# Antibody Fv variants against a 4-vinyl reductase 4VR domain-containing protein

Target, the 4-vinyl reductase 4VR domain-containing protein: MKEFTFDELRQIDRTQLGDQVPLELFRAIRLIGMRQGLPLEGKGTTASIGRKIGESLPVTTLDELLHLFAELRIGLPQIVEQSERWMRIAIEDCFCKGLPVMEEKKVCDLEGAFLEGALGKLLGRKVSVRETKCNVCGDEHCEYEVRIYE

Starting Fv, numbered sequentially along each chain: VH: QVQLQQSGPRLVRPSQTLSLTCAISGDSISRSFVLWSWIRQSPSRGLEWLGRTTYLSKWRNDYAVSVKSRITVNPDTSRNQFTLQLNSVTPEDTALYYCARQSFDASRGSISYRPYWGQGTLVTVSS VL: QSALTQPASVSGSPGQSITISCTGTSSDVGGGLPVNWYQQHPDKAPKVLLYEVSKRASGVSSRFSGSKSGNTASLTISGLQAEDQADYHCSSFDKNIGRVFGGGTKLTVL

Co-folded model of the target and the binder:
Amino acid sequence: MKEFTFDELRQIDRTQLGDQVPLELFRAIRLIGMRQGLPLEGKGTTASIGRKIGESLPVTTLDELLHLFAELRIGLPQIVEQSERWMRIAIEDCFCKGLPVMEEKKVCDLEGAFLEGALGKLLGRKVSVRETKCNVCGDEHCEYEVRIYE
Amino acid sequence: QVQLQQSGPRLVRPSQTLSLTCAISGDSISRSFVLWSWIRQSPSRGLEWLGRTTYLSKWRNDYAVSVKSRITVNPDTSRNQFTLQLNSVTPEDTALYYCARQSFDASRGSISYRPYWGQGTLVTVSS
Amino acid sequence: QSALTQPASVSGSPGQSITISCTGTSSDVGGGLPVNWYQQHPDKAPKVLLYEVSKRASGVSSRFSGSKSGNTASLTISGLQAEDQADYHCSSFDKNIGRVFGGGTKLTVL
Repeated sequence: MKEFTFDELRQIDRTQLGDQVPLELFRAIRLIGMRQGLPLEGKGTTASIGRKIGESLPVTTLDELLHLFAELRIGLPQIVEQSERWMRIAIEDCFCKGLPVMEEKKVCDLEGAFLEGALGKLLGRKVSVRETKCNVCGDEHCEYEVRIYE
Repeated sequence: QVQLQQSGPRLVRPSQTLSLTCAISGDSISRSFVLWSWIRQSPSRGLEWLGRTTYLSKWRNDYAVSVKSRITVNPDTSRNQFTLQLNSVTPEDTALYYCARQSFDASRGSISYRPYWGQGTLVTVSS
Repeated sequence: QSALTQPASVSGSPGQSITISCTGTSSDVGGGLPVNWYQQHPDKAPKVLLYEVSKRASGVSSRFSGSKSGNTASLTISGLQAEDQADYHCSSFDKNIGRVFGGGTKLTVL
């Protein structure tokens, strides 16, 4: 069975509607479809989807990966702190910005899984990415902790 | 090899602005994933992180709460350097000031972590 | 004043082993966040010895080792040498504050 590559998804010939869709459609897929429509709020499935997408991204450095976040309008990445096998990355203007605050909910697990899958493939190592802040929890931005294992 | 060379006055009067410069060689200040920081050291406070600038998509500055109202850290891409400005200094700001570079590079199965410190500048704040 | 607690001084004789502690909280050292150790000789900038608790920086002797248990990280120097006489600093990342340092430990080699 033939599978799409990420580069093939960038081949766009929508002459009337262009190359963009409304943010609410992406939110509907994520928060109504996946999170409300799957068992366990889609936790395991969201992580698997995110890692698969992350592995497909045509990047060769972390710099390229984070710039791709901005290109795809996922959010605006910033480095909060870093070491060799650990970092904390903020994502400003994340897809969830402006949603109602819901205590104890973090909704940017798919984007964390993008980082996890892409870095894991890039480095050939186990990578763990955990969401530490989210606009939906009332934080000023989304934030992730990245750990790289040997 | 990356080197950080500091410059600036060694004596500053109370209420004036302390201004220090950290010139970078062997790297670009615009390199992504790099934290360009100022740290100071005094007998009473030990090492104290003051603030930093970093570039990824845009410039972001972060400052320690203790100095946030008085500090500015500015990148200067044309001169490949960054500066510290600390306003309204008092004798408590007398310290040995360091600039520092902290980076993480990940590419092609390779990881690199190479922190560098400037030589230090002892700044005395007194009349 | 420092967010991380270190002993003010420790001493040892050449050839012995010594350990310097660095105690934080569940918000930093105890939370699995990175711990760095720096060596500082008089009139010199701090030099990183260890990062991420136990990883030695390039060119650092295997006599320097690091560990962590609970909220406390430890730097151990084995085979103590006169050149090890210096100040030693730890640092970590605090969830709420950011980068934090210990107060420093003066090591005297007798």

All structures and changes in binding described here were predicted by computation, not measured.

## Heavy-chain loops and neighbouring light-chain positions

The first variant carried heavy-chain S110N, in CDR-H3, where serine only grazed target L123. The mutation was predicted to be tolerated without benefit, and the starting Fv remained the parent sequence. Asparagine made the same marginal contact, suggesting that this side chain contributed little.

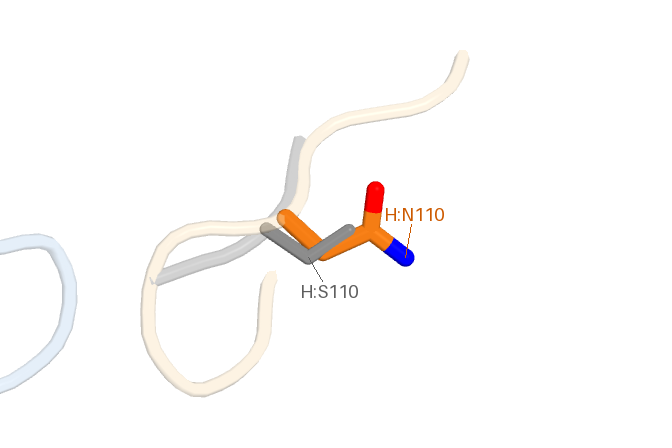
Heavy-chain S110N, with the old side chain gray and the new one orange; target residues, blue in other close-ups, are too distant to be drawn. Here and below, any dashes link polar atoms that lie close in one sampled model; the text goes by what most predictions agree on, which may be fewer bonds.

Heavy-chain F104R + light-chain F93L replaced two aromatic rings. The first lay against target L62, Q82, S83, E84, M87 and I148, and the second against target V80, E81, W86 and R88. This variant was expected to be a far weaker binder and was discarded. No reliable bound structure emerged, so the cause could not be traced to either mutation.

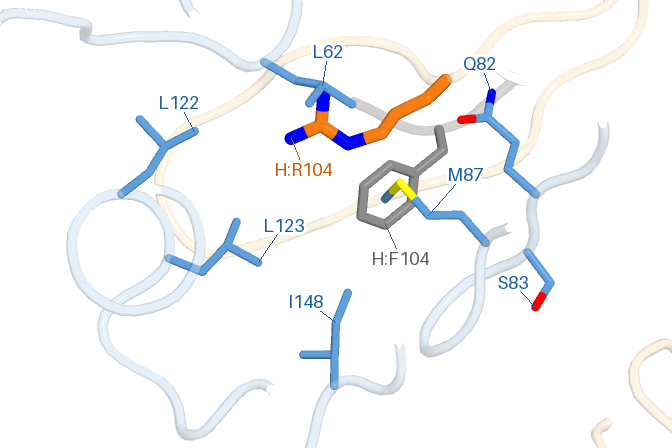
Heavy-chain F104R with target L62, Q82, S83, M87, L122, L123 and I148.

In CDR-H1, heavy-chain F33L changed a residue resting on target D63, L66 and I79. It was predicted to boost binding greatly and entered the parent sequence. Leucine contacted target L62, D63 and I79, and its backbone formed a hydrogen bond with target Q82. Heavy-chain I111 also reached target I148. The smaller side chain probably let the loop settle more favorably while still covering the hydrophobic patch between helix and strand.

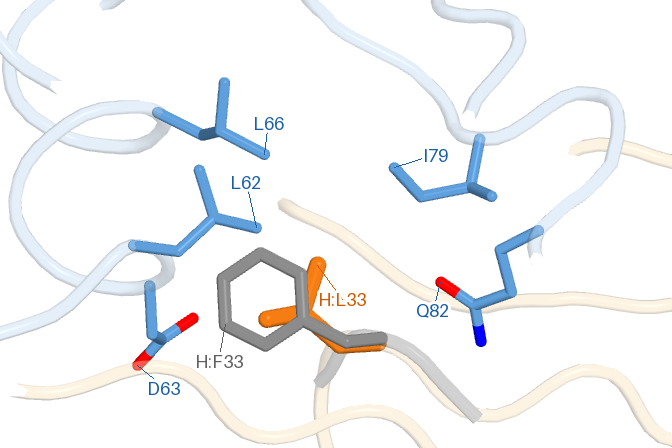
Heavy-chain F33L with target L62, D63, L66, I79 and Q82.

Next came heavy-chain S57T + light-chain L33V. The serine brushed target H67 and A70, while the leucine leaned on target W86. The pair was predicted to be advantageous, and both mutations were kept. Valine preserved the W86 contact, and threonine added only glancing contacts with target L76, P77 and Q78. Neighbouring heavy-chain L56 now met target H67 and moved its backbone hydrogen bond there from target Q78. This adjustment of CDR-H2 may explain the gain, although neither mutation was tested alone.

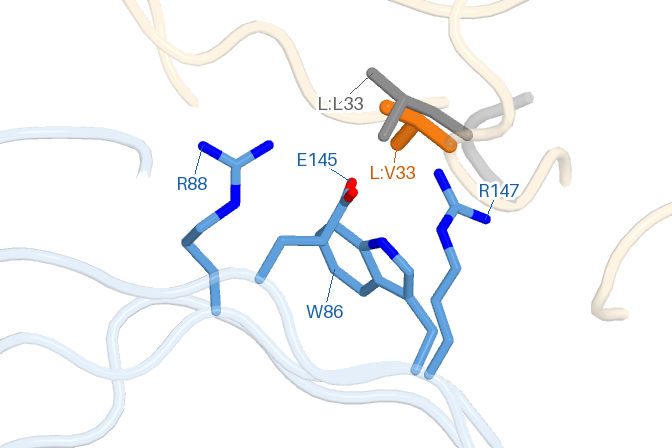
Light-chain L33V with target W86, R88, E145 and R147.

Heavy-chain F104V + light-chain Y51W altered a ring touching target L62, Q82, S83, E84 and M87, together with a framework tyrosine that lay against target E84 and hydrogen-bonded to it. The variant was expected to be a stronger binder and became the parent sequence. Valine touched only target Q82 and S83, tryptophan kept the hydrogen bond, and heavy-chain A106 gained packing against target L62. Heavy-chain I111 lost target I148, and light-chain K55 lost a salt bridge to target E150. Less bulk may have eased the fit of CDR-H3, but the contacts did not clearly explain the improvement.

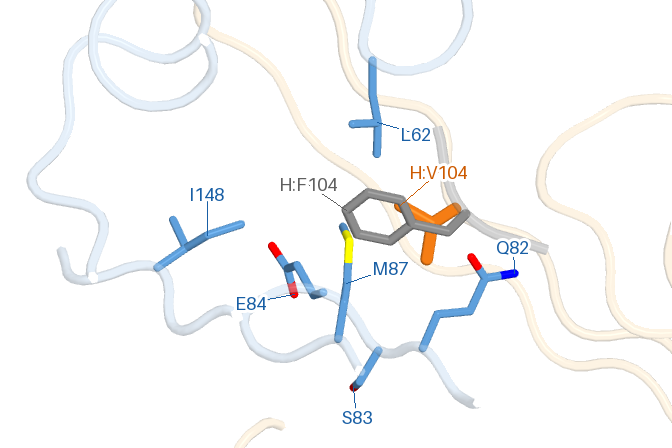
Heavy-chain F104V with target L62, Q82, S83, E84, M87 and I148.

## Around the target strand from L76 to Q82

In heavy-chain L35F + light-chain F93Y, the original leucine contacted target I79, E81 and Q82, and the phenylalanine covered target V80, E81, W86 and R88. The combination was predicted to diminish binding sharply and was dropped. Both new rings kept those partners, with heavy-chain F35 adding target V80. However, heavy-chain Q102 lost its hydrogen bonds to target E81 and Q82, and heavy-chain Y113 left target S83. Extra bulk at either site may have displaced these neighbours.

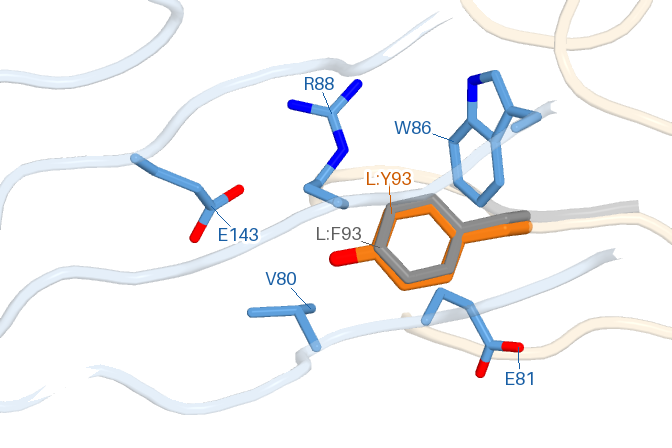
Light-chain F93Y with target V80, E81, W86, R88 and E143.

Heavy-chain L56N + light-chain K95R followed. The leucine sat against target L66, H67, P77 and Q78, whereas the lysine scarcely reached target R88 and K133. The pair was predicted to be damaging, leaving the parent sequence unchanged. Asparagine formed hydrogen bonds to the target P77 backbone and, through its own backbone, to Q78, but gave up the leucine's packing and its bond to H67. The new polar contacts probably did not repay the lost hydrophobic burial. Arginine remained as peripheral as lysine.

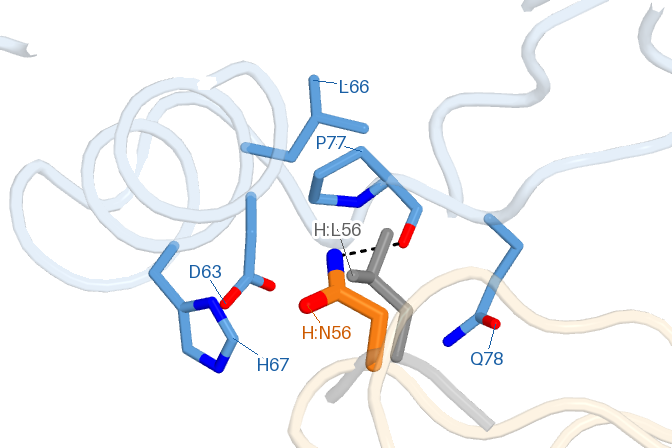
Heavy-chain L56N with target D63, L66, H67, P77 and Q78.

Heavy-chain R52W+I111V replaced an arginine that touched target V80 and hydrogen-bonded to its backbone, and an isoleucine that spanned target E84 and L123. Expected to be a weaker binder, this variant was set aside. Tryptophan still met V80 but without the hydrogen bond, and valine no longer reached L123. Heavy-chain L35 also lost target E81 and Q82. Any of these losses could have contributed.

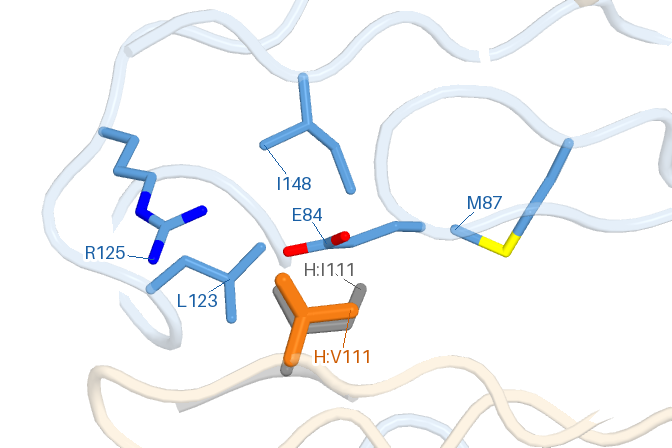
Heavy-chain I111V with target E84, M87, L123, R125 and I148.

## CDR-H3 and the light-chain loops

Before heavy-chain V104A+R108N, the valine contacted target Q82 and S83, and the arginine skimmed target T60 and L122. These mutations were predicted to diminish binding and were not retained. Alanine kept both of valine's partners, while asparagine made no consistent contact. Further away, heavy-chain K58 lost its backbone hydrogen bond to target Q78 and its salt bridge with target E92, suggesting that the effect spread to CDR-H2.

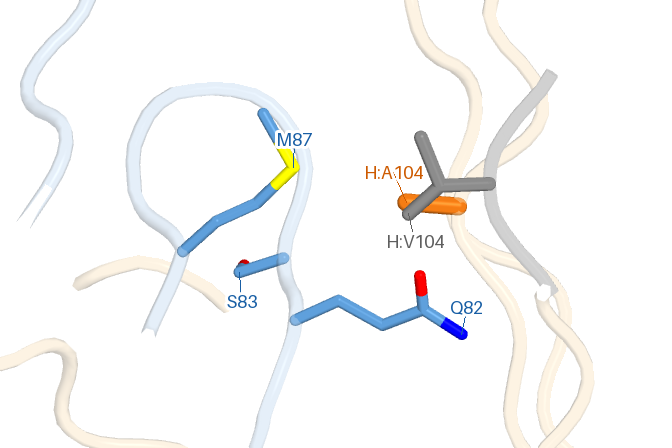
Heavy-chain V104A with target Q82, S83 and M87.

Heavy-chain G109W + light-chain F93R changed a glycine that shared a backbone-to-backbone hydrogen bond with target L122, and the ring covering target V80, E81, W86 and R88. The pair was predicted to be severely damaging and was rejected. The complex could not be modelled with confidence. Tryptophan may have been too large for the glycine's place, or arginine poorly suited to a partly hydrophobic site beside positively charged target R88.

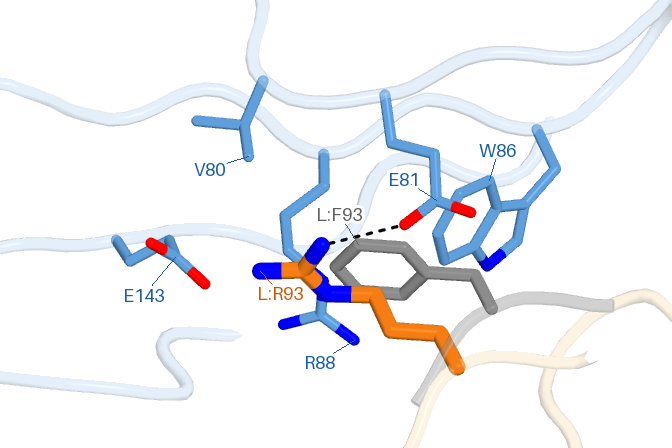
Light-chain F93R with target V80, E81, W86, R88 and E143.

Light-chain E52K reversed a charge in CDR-L2. The glutamate hydrogen-bonded to target S83 and the backbone of E84 and R85, and formed a salt bridge with R85, although it also lay near the negative charge of E84. This single mutation was predicted to diminish binding greatly and was not adopted. Lysine made only faint contact with target R85 and I148, and light-chain G32 lost its backbone hydrogen bond to target R147. The likely reason was that lysine could neither accept the loop's hydrogen bonds nor pair with its arginine.

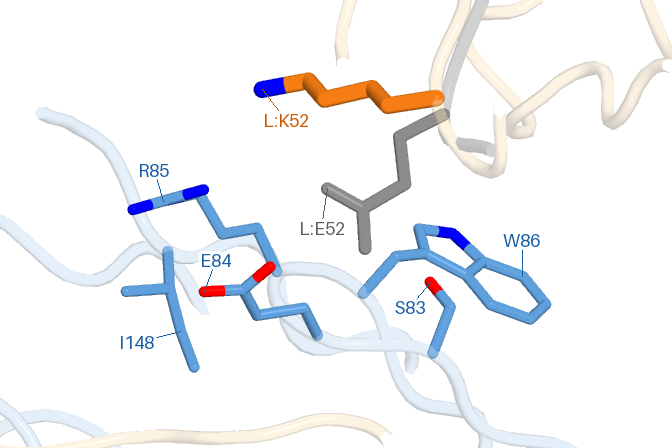
Light-chain E52K with target S83, E84, R85, W86 and I148.

## Heavy-chain contacts with the target helices and strands

Heavy-chain L56M+V104I exchanged the leucine on target L66, H67, P77 and Q78 and the valine on target Q82 and S83. The variant was expected to bind about as well as the parent sequence, which was retained. Methionine shifted to target D63, L66 and H67, and isoleucine kept valine's partners. Both sites appeared to accept a similar hydrophobic residue, though opposing effects could have cancelled.

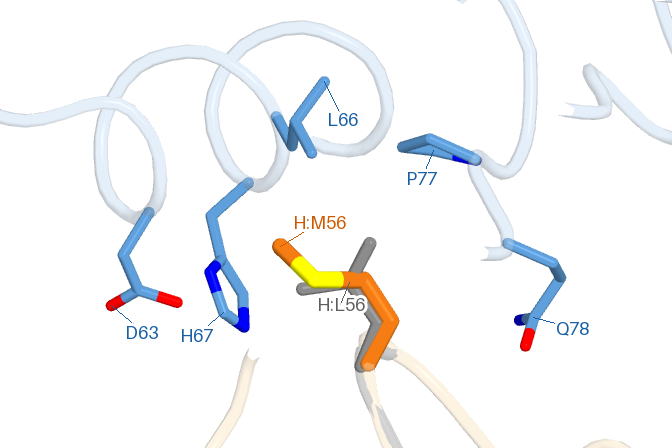
Heavy-chain L56M with target D63, L66, H67, P77 and Q78.

Heavy-chain L35Y+R60D involved the leucine on target I79, E81 and Q82, and an arginine that touched target Q78 and formed a salt bridge with target E92. The result was expected to be a much weaker binder and was discarded. Tyrosine gained a hydrogen bond to the target I79 backbone, but aspartate placed a negative charge near E92. Heavy-chain L33 and R52 also lost their hydrogen bonds to target Q82 and V80, respectively. Repulsion and crowding were both plausible causes.

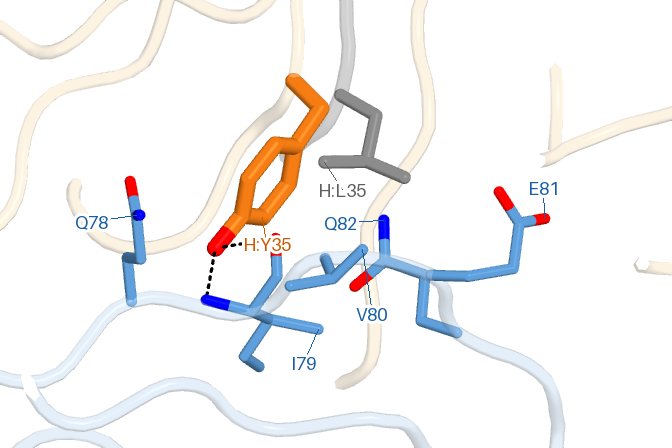
Heavy-chain L35Y with target Q78, I79, V80, E81 and Q82.

Heavy-chain A106I enlarged a residue that touched target L62 and hydrogen-bonded to it, backbone to backbone. The mutation was predicted to be neutral and was not carried forward. Isoleucine kept both interactions and reached target L123, while heavy-chain S32 lost its hydrogen bond to target D63. Gains and losses may have balanced.

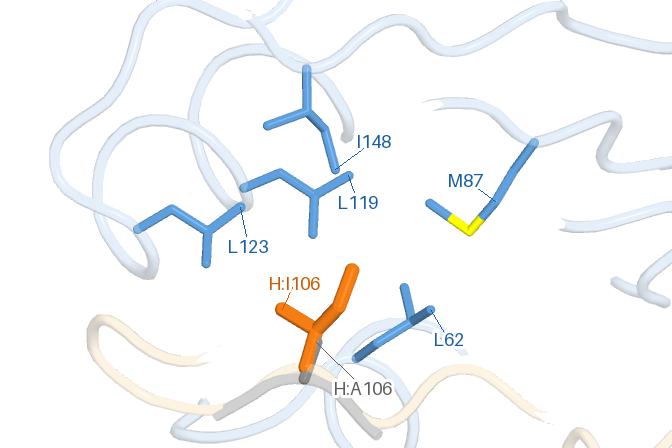
Heavy-chain A106I with target L62, M87, L119, L123 and I148.

## The interface as a whole

The best variant combined heavy-chain F33L+S57T+F104V with light-chain L33V+Y51W. Its interface was modelled with confidence, and it was expected to be a far stronger binder than the starting Fv.

Final sequence: VH: QVQLQQSGPRLVRPSQTLSLTCAISGDSISRSLVLWSWIRQSPSRGLEWLGRTTYLTKWRNDYAVSVKSRITVNPDTSRNQFTLQLNSVTPEDTALYYCARQSVDASRGSISYRPYWGQGTLVTVSS VL: QSALTQPASVSGSPGQSITISCTGTSSDVGGGVPVNWYQQHPDKAPKVLLWEVSKRASGVSSRFSGSKSGNTASLTISGLQAEDQADYHCSSFDKNIGRVFGGGTKLTVL

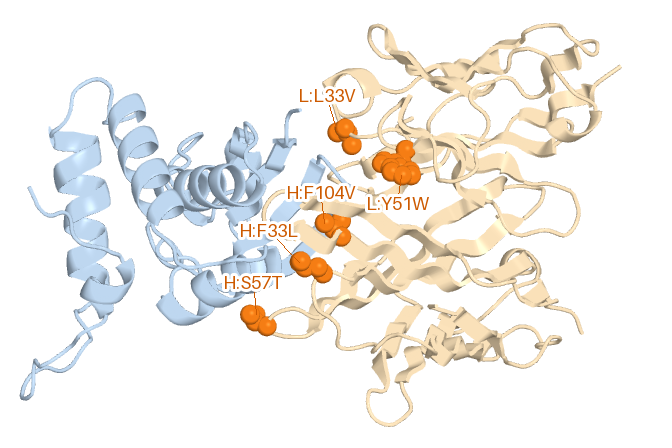
The final complex, with the target pale blue, the binder pale orange and side chains that differ from the start as orange spheres.

The predictions favored moderately sized aliphatic side chains along target P77 to S83 and the adjacent helix. Leucine at heavy-chain 33 was the clearest case. Paired mutations also pointed to leucine at heavy-chain 35, leucine or methionine at 56, and valine or isoleucine at 104. Light-chain F93 appeared best left against target V80 and W86, although it was never changed alone.

Among polar contacts, the predictions most clearly favored glutamate at light-chain 52, facing the target loop from S83 to R85. Less directly, they supported keeping the hydrogen bonds of heavy-chain R52 and Q102 to target V80, E81 and Q82, and the positive charges of heavy-chain K58 and R60 near target E92. Heavy-chain 106 and 110 each tolerated the mutation tried. The predictions argued against lysine at light-chain 52 and, from paired mutations only, against aromatic rings at heavy-chain 35, 52 or 109, asparagine at heavy-chain 56, aspartate at heavy-chain 60, and arginine at heavy-chain 104 or light-chain 93.